User: Which surface does this 92-residue minibinder cover on its target, a putative membrane protein from Chromatiaceae?

Target: MAELKRNGLVTAMLALILTASVTWASDDAERARTLTESGKILPLEQLIAVARQHKPGTLIEAELDWDPEHGVAIYELLMLSEDGELWELEFDARSGELREVERDD

Starting binder: MSLLELLSLKIGFEAALELLKEGKNKEAAELFEEVMEEYKDDFDDGVIEFPNIAFFEFSEELKKRDPDFFEDFRKNYRKKSIKYAKERLKKR

Structure prediction before any mutation:
């Protein structure tokens, strides 16, 4: 059952690629690049790497609090450490500075 | 996971984002969650990160369009992500 459903999903997604690939590549690449290229924030992938150095484990969720009119640019990364504890790490999204580490979120 | 399966996973998340751009927020969230659920047992050794990166992009767009729905979606996603990660940790 699960293997058959997954194969059907693969087939359906391949058909979707053939019809939308040009438009898809253009739009999606520009969103991530616009935030990073404007110099407004660092790429999320960079901050994930830093977070793992501080709390080796699995990233559970990442959130950006972006309000430049009020000087707010914070990545919040929720990590599950290898010992099973949840950790919230807050990074300055512009500088990459780790601002806060909090357990039990 | 095969290269074809990985490509299908990426396309599934991109299709969810496209539905969101069309204003079909509930359908978009449902597709996103279906792709996560379909591949949850095949994600090992860092694959959890890829769904989280896709979640980040999807959730930022959803937050702009419908903040109340975004909060419900995020709570459900976080709960599932923690569950799957803890299950993998127990197997170790």
């Amino acid at each position: 059952m699960a293997e058959l459903k997954r194969n059907g999903l693969v087939t359906a997604m391949l058909a979707l690629i053939l019809t939308a690939s040009v438009t898809w590549a253009s739009d999606d690449a520009e969103r991530a690049r616009t935030l990073t290229e404007s110099g407004k924030i660092l790429p999320l992938e960079q901050l994930i790497a830093v977070a793992r150095q501080h709390k080796p484990g699995t990233l559970i969720e990442a959130e950006l609090d972006w309000d430049p009119e009020h000087g707010v640019a914070i990545y919040e990364l929720l990590m599950l450490s290898e010992d099973g504890e949840l950790w919230e790490l807050e990074f300055d999204a512009r500088s990459g500075e780790l601002r806060e580490v909090e357990r039990d979120d | 996971m095969s290269l074809l399966e990985l490509l299908s996973l990426k396309i599934g998340f991109e299709a969810a984002l496209e539905l969101l751009k069309e204003g079909k927020n509930k359908e978009a969230a449902e597709l996103f969650e279906e792709v996560m659920e379909e591949y949850k047992d095949d994600f090992d050794d860092g694959v959890i990160e890829f769904p989280n990166i896709a979640f980040f992009e999807f959730s930022e767009e959803l937050k702009k369009r419908d903040p109340d729905f975004f909060e419900d979606f995020r709570k459900n996603y976080r709960k599932k992500s923690i569950k799957y990660a803890k299950e993998r940790l127990k197997k170790r």

Advisor: Binder helices 3 and 4 cover the target strand around L59 to L64 and its neighbours, a surface mixing hydrophobic side chains with glutamates. Helices 1 and 2 lie against the target's N-terminal region. All structures and binding effects here are computed predictions, with no experimental measurements behind them.

User: With that binder as the parent sequence, what does L17I/I82R do?

Advisor: Binder L17 grazes target R31, while I82 in helix 4 rests on target I60 and L86. The variant ranks far worse and has no reliable pose. A charge forced into that hydrophobic patch is a plausible cause, though the substitutions are not tested separately.

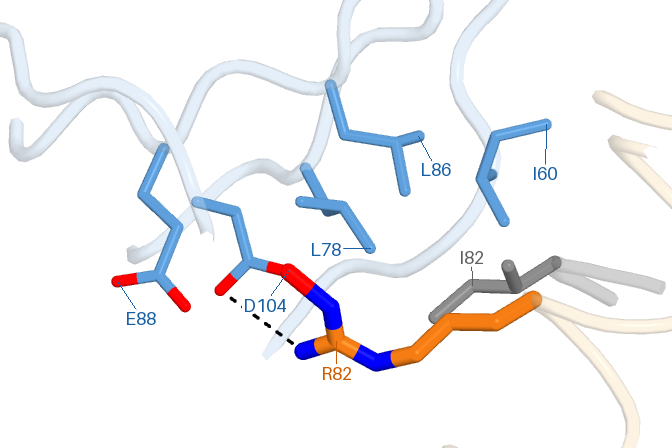
I82R near target I60, L78 and L86, with the old side chain gray, the new one orange and target residues blue. In every panel, a dashed line is a polar contact in that particular model; the text goes by what most predictions agree on, which may be fewer bonds.

User: What about E14D?

Advisor: Binder E14 in helix 1 touches target W24 and the similarly charged D28. Predicted affinity is about unchanged. The shorter aspartate has no lasting contact, so lost packing may offset relief from repulsion. The substitution is not kept.

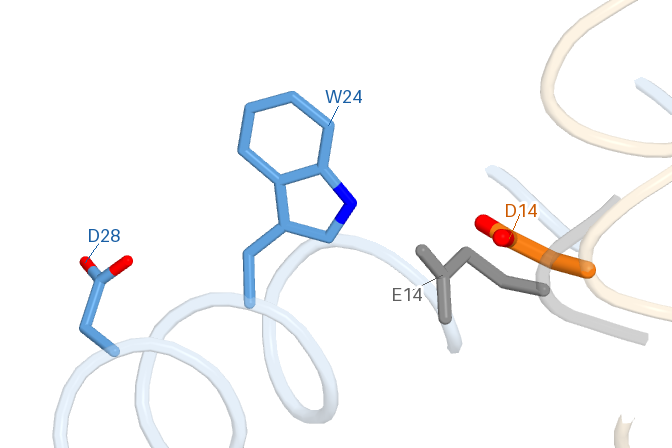
E14D beside target W24 and D28.

User: How does L4F/E5Q/F56K/R74M fare?

Advisor: Binder L4 touches target V10 and L14, and F56 nestles among target L44, E63, L64 and Y75. Binder E5 and R74 form salt bridges with target R6 and E61, respectively. The predicted effect is strongly negative, with no dependable placement. Putting lysine in the phenylalanine's largely hydrophobic site is suspect, but both salt bridges also lose a charged partner.

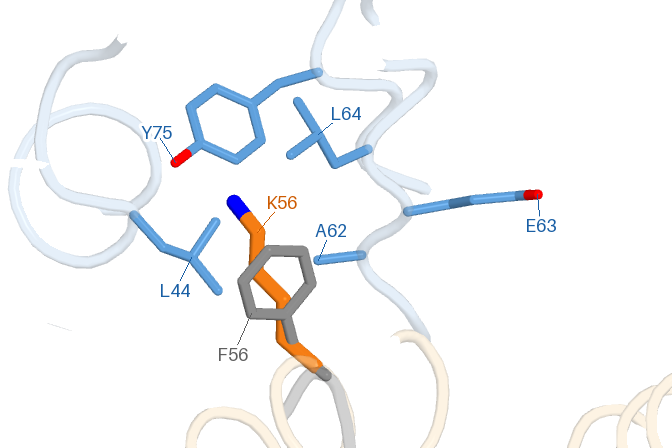
F56K laid onto the parent's pose, among target L44, A62, E63, L64 and Y75.

User: And G46Q/S81Y?

Advisor: Binder G46 brushes target R52, while S81 touches target I60 and hydrogen-bonds to its backbone. This variant ranks about the same and is set aside. The glutamine finds no steady partner, and the tyrosine contacts I60 without the hydrogen bond, suggesting that bond is dispensable.

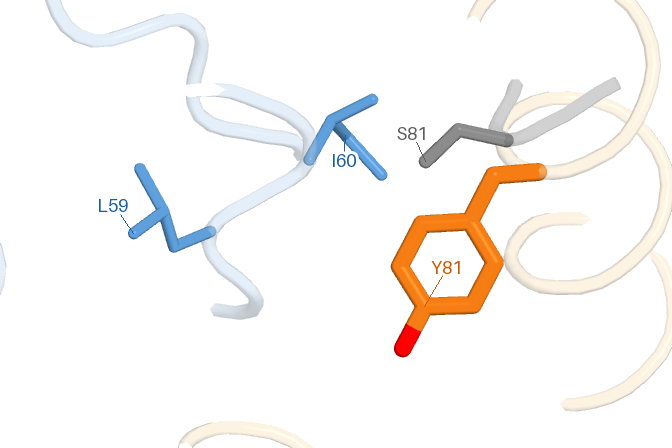
S81Y beside target L59 and I60.

User: What happens with R78H alone?

Advisor: Binder R78 in helix 4 lies against target L78 and forms a salt bridge with target E61. Predicted affinity decreases, and the pose becomes uncertain. Histidine is shorter and mostly neutral, so it probably cannot replace arginine's reach and charge.

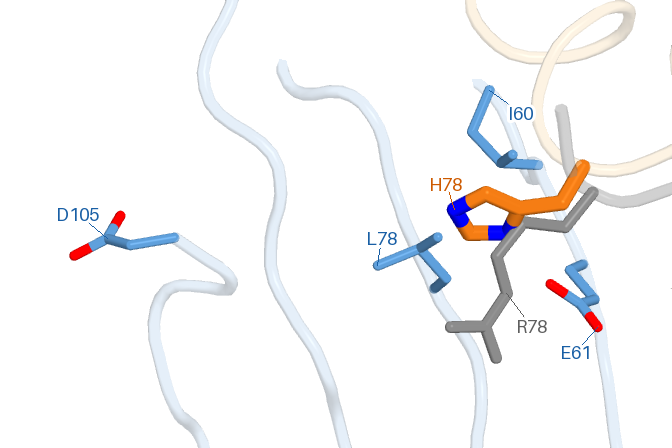
R78H near target I60, E61, L78 and D105.

User: What does N52A do?

Advisor: Binder N52 in helix 3 touches target L59 and hydrogen-bonds to its backbone. The predicted effect is positive, and N52A enters the parent sequence. Alanine still touches L59, while binder D45, E49 and Y77 gain contacts with target R52, I48 and I60, respectively. A smaller side chain may let the helices settle more snugly, outweighing the hydrogen bonds lost here and at binder S81.

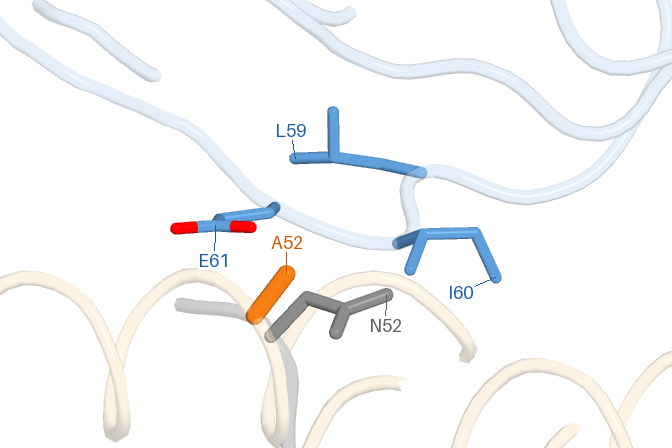
N52A beside target L59, I60 and E61.

User: How about E34N/E57Y?

Advisor: Binder E34 has no steady partner, and E57 makes a backbone hydrogen bond to target R31. The predicted effect is neutral, so neither is retained. In a shifted pose, the tyrosine hydrogen-bonds to target T19 and touches target V22. Losses elsewhere, including binder E38's salt bridge with target R6, may cancel the gains.

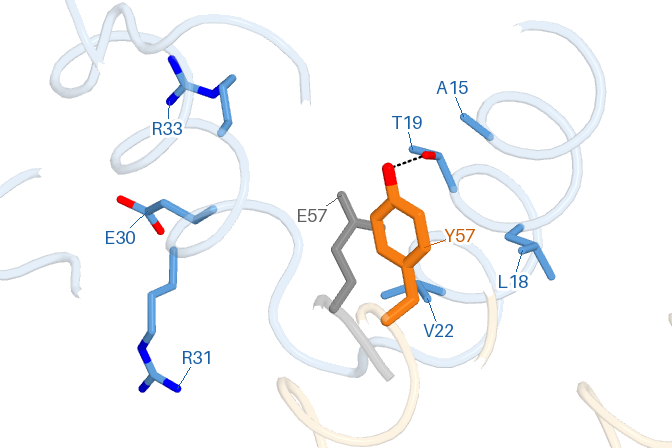
E57Y near target T19, V22 and R31.

User: And E38P/I82V?

Advisor: Binder E38 in helix 2 pairs with target R6, and I82 sits on target I60 and L86. Predicted affinity decreases sharply. The pose moves, with valine keeping both hydrophobic partners and proline making no steady contact. Proline lacks the backbone amide hydrogen a helix uses and may distort helix 2, although the smaller valine could contribute.

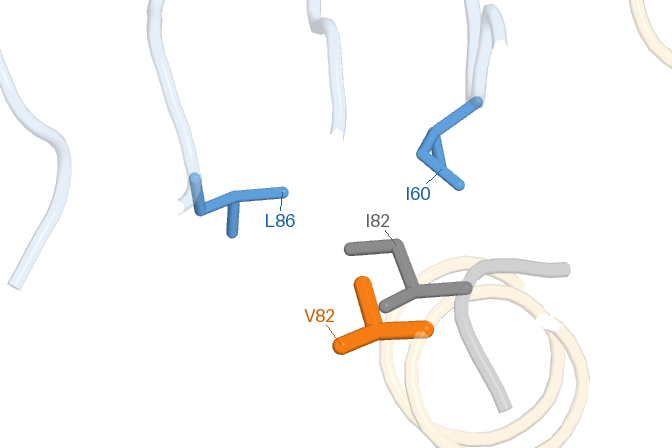
I82V beside target I60 and L86, with the old binder laid onto the new pose.

User: What comes of R78E/R92S?

Advisor: Binder R78 pairs with target E61, while the terminal R92 has no regular partner. The variant ranks far worse, and no convincing complex emerges. Glutamate at 78 would face a like charge, which fits the inference from R78H that this position needs a positive side chain.

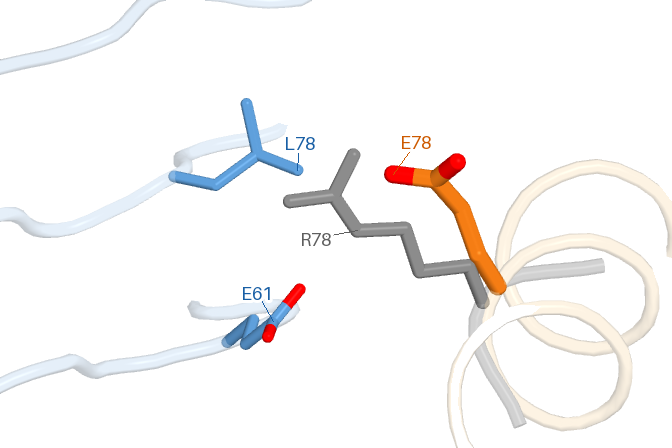
R78E laid onto the parent's pose, near target E61 and L78.

User: What about E14S/I48T/R74N/R78H?

Advisor: Binder E14 has no stable contact in this parent, I48 touches target T58, and both arginines pair with target E61. The predicted effect is strongly negative, leaving the pose unresolved. R78H is already unfavorable alone in the starting binder, and removing both positive charges probably leaves the acidic strand poorly matched.

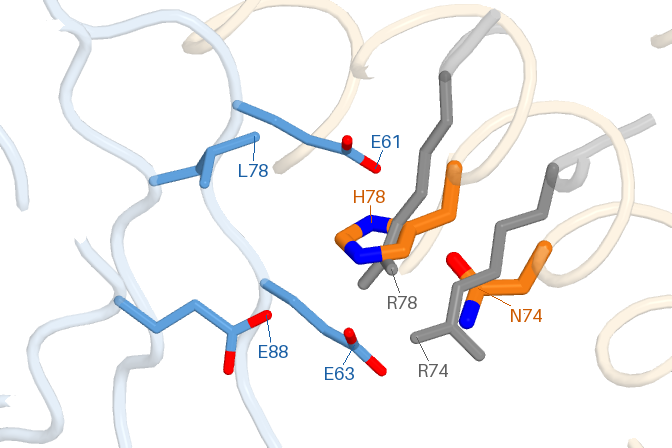
R78H and R74N near target E61, E63, L78 and E88.

User: How does S81W/R88D compare?

Advisor: Binder S81 touches target I60, and R88 has no persistent contact. The ranking hardly moves, and the parent sequence stays. Tryptophan keeps the I60 contact and hydrogen-bonds to the backbone of target L59, while the aspartate remains unengaged. Contacts lost by binder D45 and E49 may balance that gain.

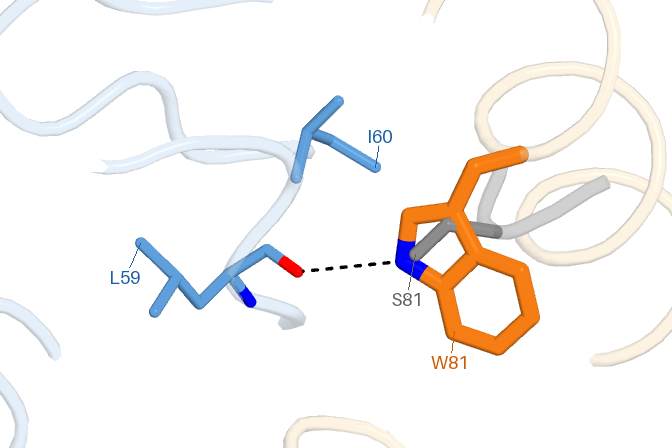
S81W beside target L59 and I60.

User: And G12W/E38D/D45L/S81R?

Advisor: Binder G12 has no steady partner, E38 pairs with target R6, and S81 touches target I60. Binder D45 makes a backbone hydrogen bond to target R52 and lies near target E82. Predicted affinity decreases. The binder shifts, its new arginine hydrogen-bonds to the backbone of target L59, and the other new residues make no lasting contacts. Binder Y77 also stops resting on target I60, which may matter, but no single substitution can be blamed.

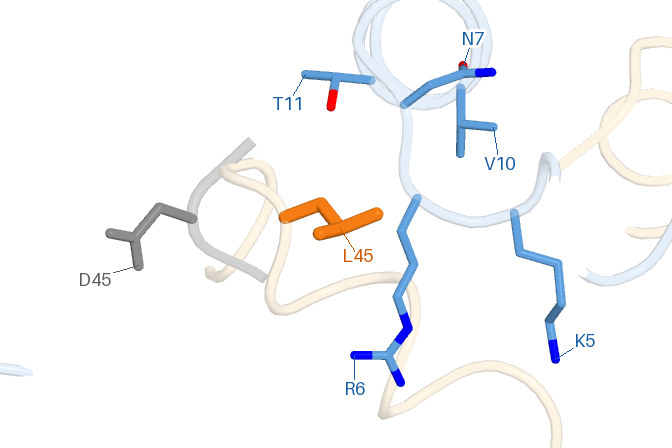
D45L with target K5, R6, N7, V10 and T11, the old binder laid onto the new pose.

User: What does I82P/R88A do?

Advisor: Binder I82 contacts target I60 and L86, whereas R88 is unengaged. This one ranks far worse. Proline still reaches both partners, but the pose changes and binder S81 leaves target I60. The likeliest explanation is that proline distorts helix 4, which carries much of the interface.

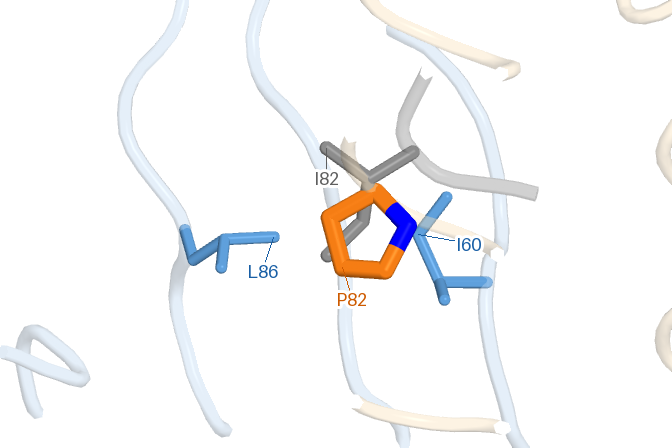
I82P beside target I60 and L86.

User: How about G12S/E60Q?

Advisor: Binder G12 lacks a steady contact, and E60 in helix 3 only skims target R31. Predicted affinity increases, and both substitutions join the parent sequence. In the adjusted pose, serine stays unengaged, glutamine brushes target L64, and binder R78 lies against target L78. These modest changes explain little, though removing a negative charge near an acidic surface may help.

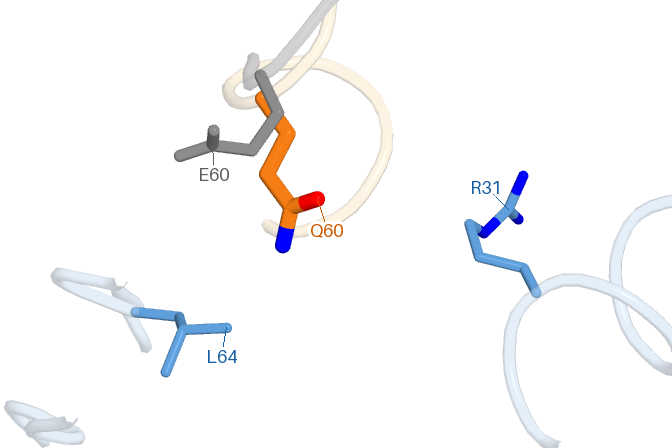
E60Q near target R31 and L64.

User: And E38K?

Advisor: Binder E38 has no consistent target contact in this parent. The predicted effect is neutral, and the substitution is dropped. Lysine finds no partner either, suggesting that charge here matters little in this pose.

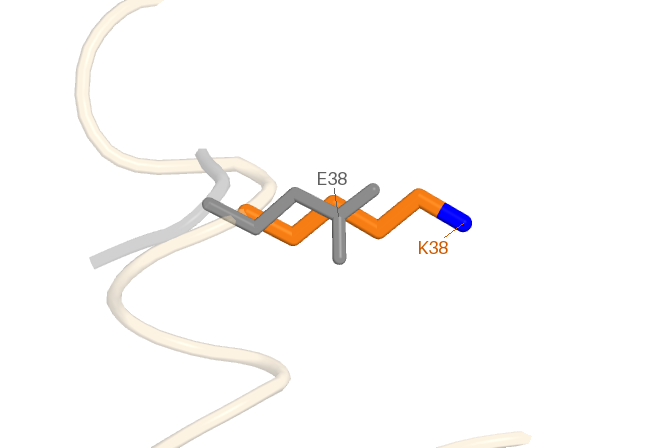
E38K, with no target residue close enough to be drawn.

User: What happens with K10N/K21R/Y77I/L89D?

Advisor: Binder K10 is unengaged, and K21 grazes target D27. Binder Y77 covers target I60 and E61 and hydrogen-bonds to the I60 backbone, while L89 touches target L80 and E82. The variant ranks worse. The pose shifts, and none of the new residues holds a contact. Losing the tyrosine's interactions and placing aspartate near target E82 are both plausible costs.

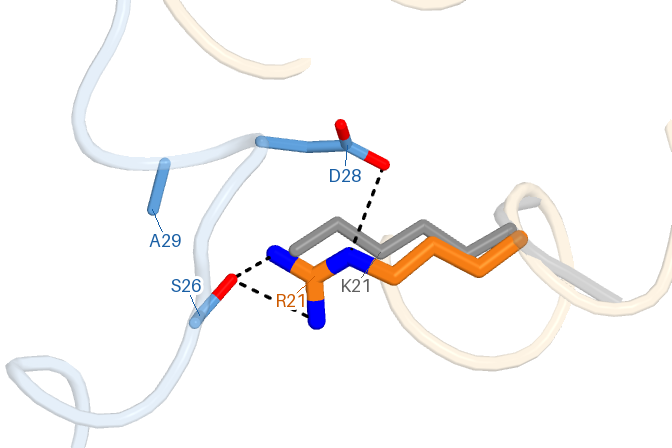
K21R near target S26, D28 and A29, with the old binder laid onto the new pose.

User: How does L4E/F55Y/K64R/R74K fare?

Advisor: Binder L4 and K64 have no steady partners here, F55 rests on target E61, and R74 pairs with target E61 and E63. It ranks better and becomes the parent sequence. Binder E4 is unengaged, Y55 stays on target E61, R64 pairs with target D28, and K74 keeps the bridge to target E63. Binder K63 also pairs with E63, and Q60 hydrogen-bonds to the backbone of target L64. Better polar matching may explain the gain, which belongs to the substitutions as a group.

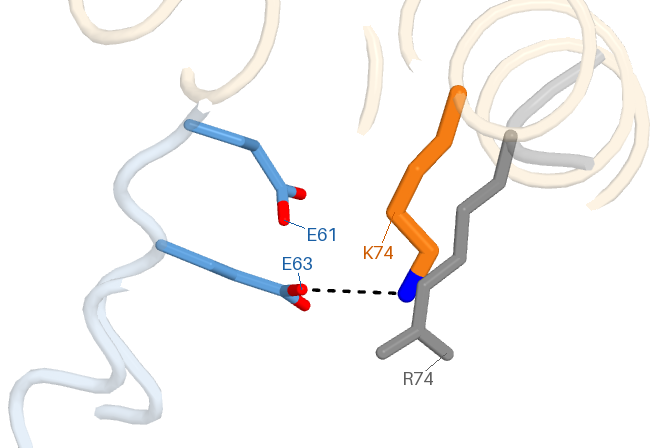
R74K beside target E61 and E63.

User: What about E49Q/L89R?

Advisor: Binder E49 forms a salt bridge with target R52, and L89 touches target E82. Predicted affinity stays about level, so neither is carried forward. In a shifted pose, glutamine contacts target I48 and L59, while arginine hydrogen-bonds to target T58 and the backbone of target L80 and S81. The new bonds may only repay the lost salt bridge and the cost of shedding water.

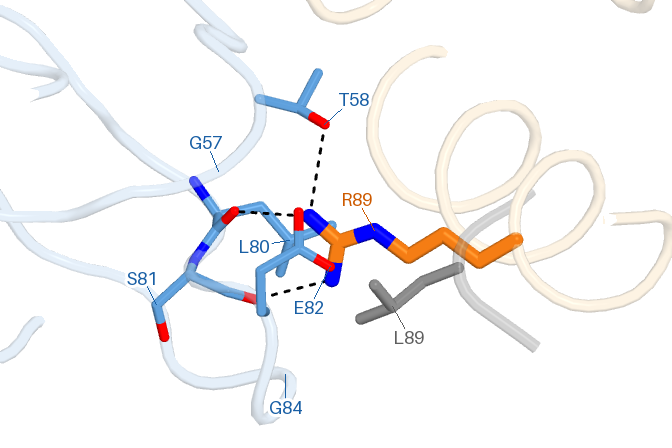
L89R near target T58, L80, S81 and E82, with the old binder laid onto the new pose.

User: And P51V/S81L?

Advisor: Binder P51 in helix 3 has no steady contact, and S81 now only grazes target I60. The predicted effect is positive, and both are kept. The binder repositions so that L81 and A52 rest on target I60, while V51 stays unengaged. Leucine may improve hydrophobic packing, but tyrosine and tryptophan also reach I60 in variants with no net gain, so relieving helix 3 of a proline may matter too.

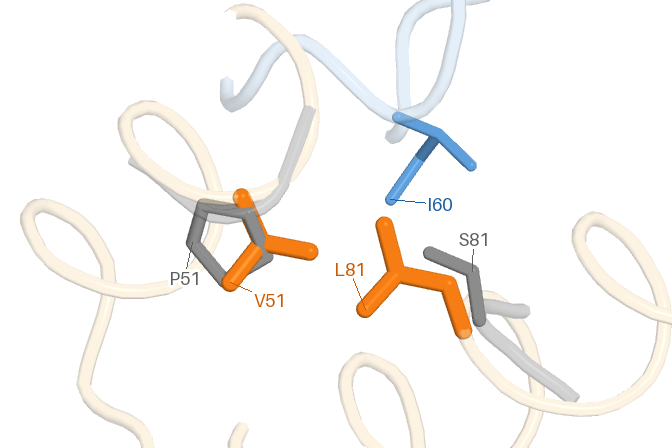
S81L and P51V with target I60, the old binder laid onto the new pose.

User: Which design is best overall?

Advisor: The design carrying L4E/G12S/P51V/N52A/F55Y/E60Q/K64R/R74K/S81L ranks far better than the start, and its interface is predicted with confidence.

Final binder: MSLEELLSLKISFEAALELLKEGKNKEAAELFEEVMEEYKDDFDDGVIEFVAIAYFEFSQELKRRDPDFFEDFKKNYRKKLIKYAKERLKKR

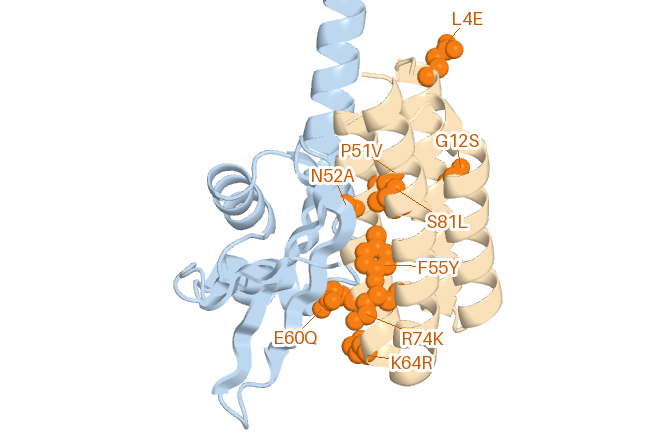
The whole final complex, with the target pale blue, the binder pale orange and side chains that differ from the start as orange spheres.

User: What does this target want from a binder?

Advisor: The predictions favor hydrophobic packing from helices 3 and 4, bordered by positive charge. Binder F56 fills the site around target L44, L64 and Y75. A small A52, an aromatic Y77 and a nonpolar L81 gather around target I60, while binder I82 covers target L86. Of these, only alanine at 52 is supported by a lone substitution.

For the acidic residues, they favor arginine at binder position 78, which reaches target E61, E88 and D104 in the final model. Lysines at 63 and 74 pair with target E63, and a neutral glutamine at 60 bonds to the backbone of target L64.

The predictions argue against replacing binder R78 with histidine or glutamate. Less directly, combined substitutions suggest avoiding charges at binder positions 56 and 82, loss of the tyrosine at 77, and new prolines within the helices.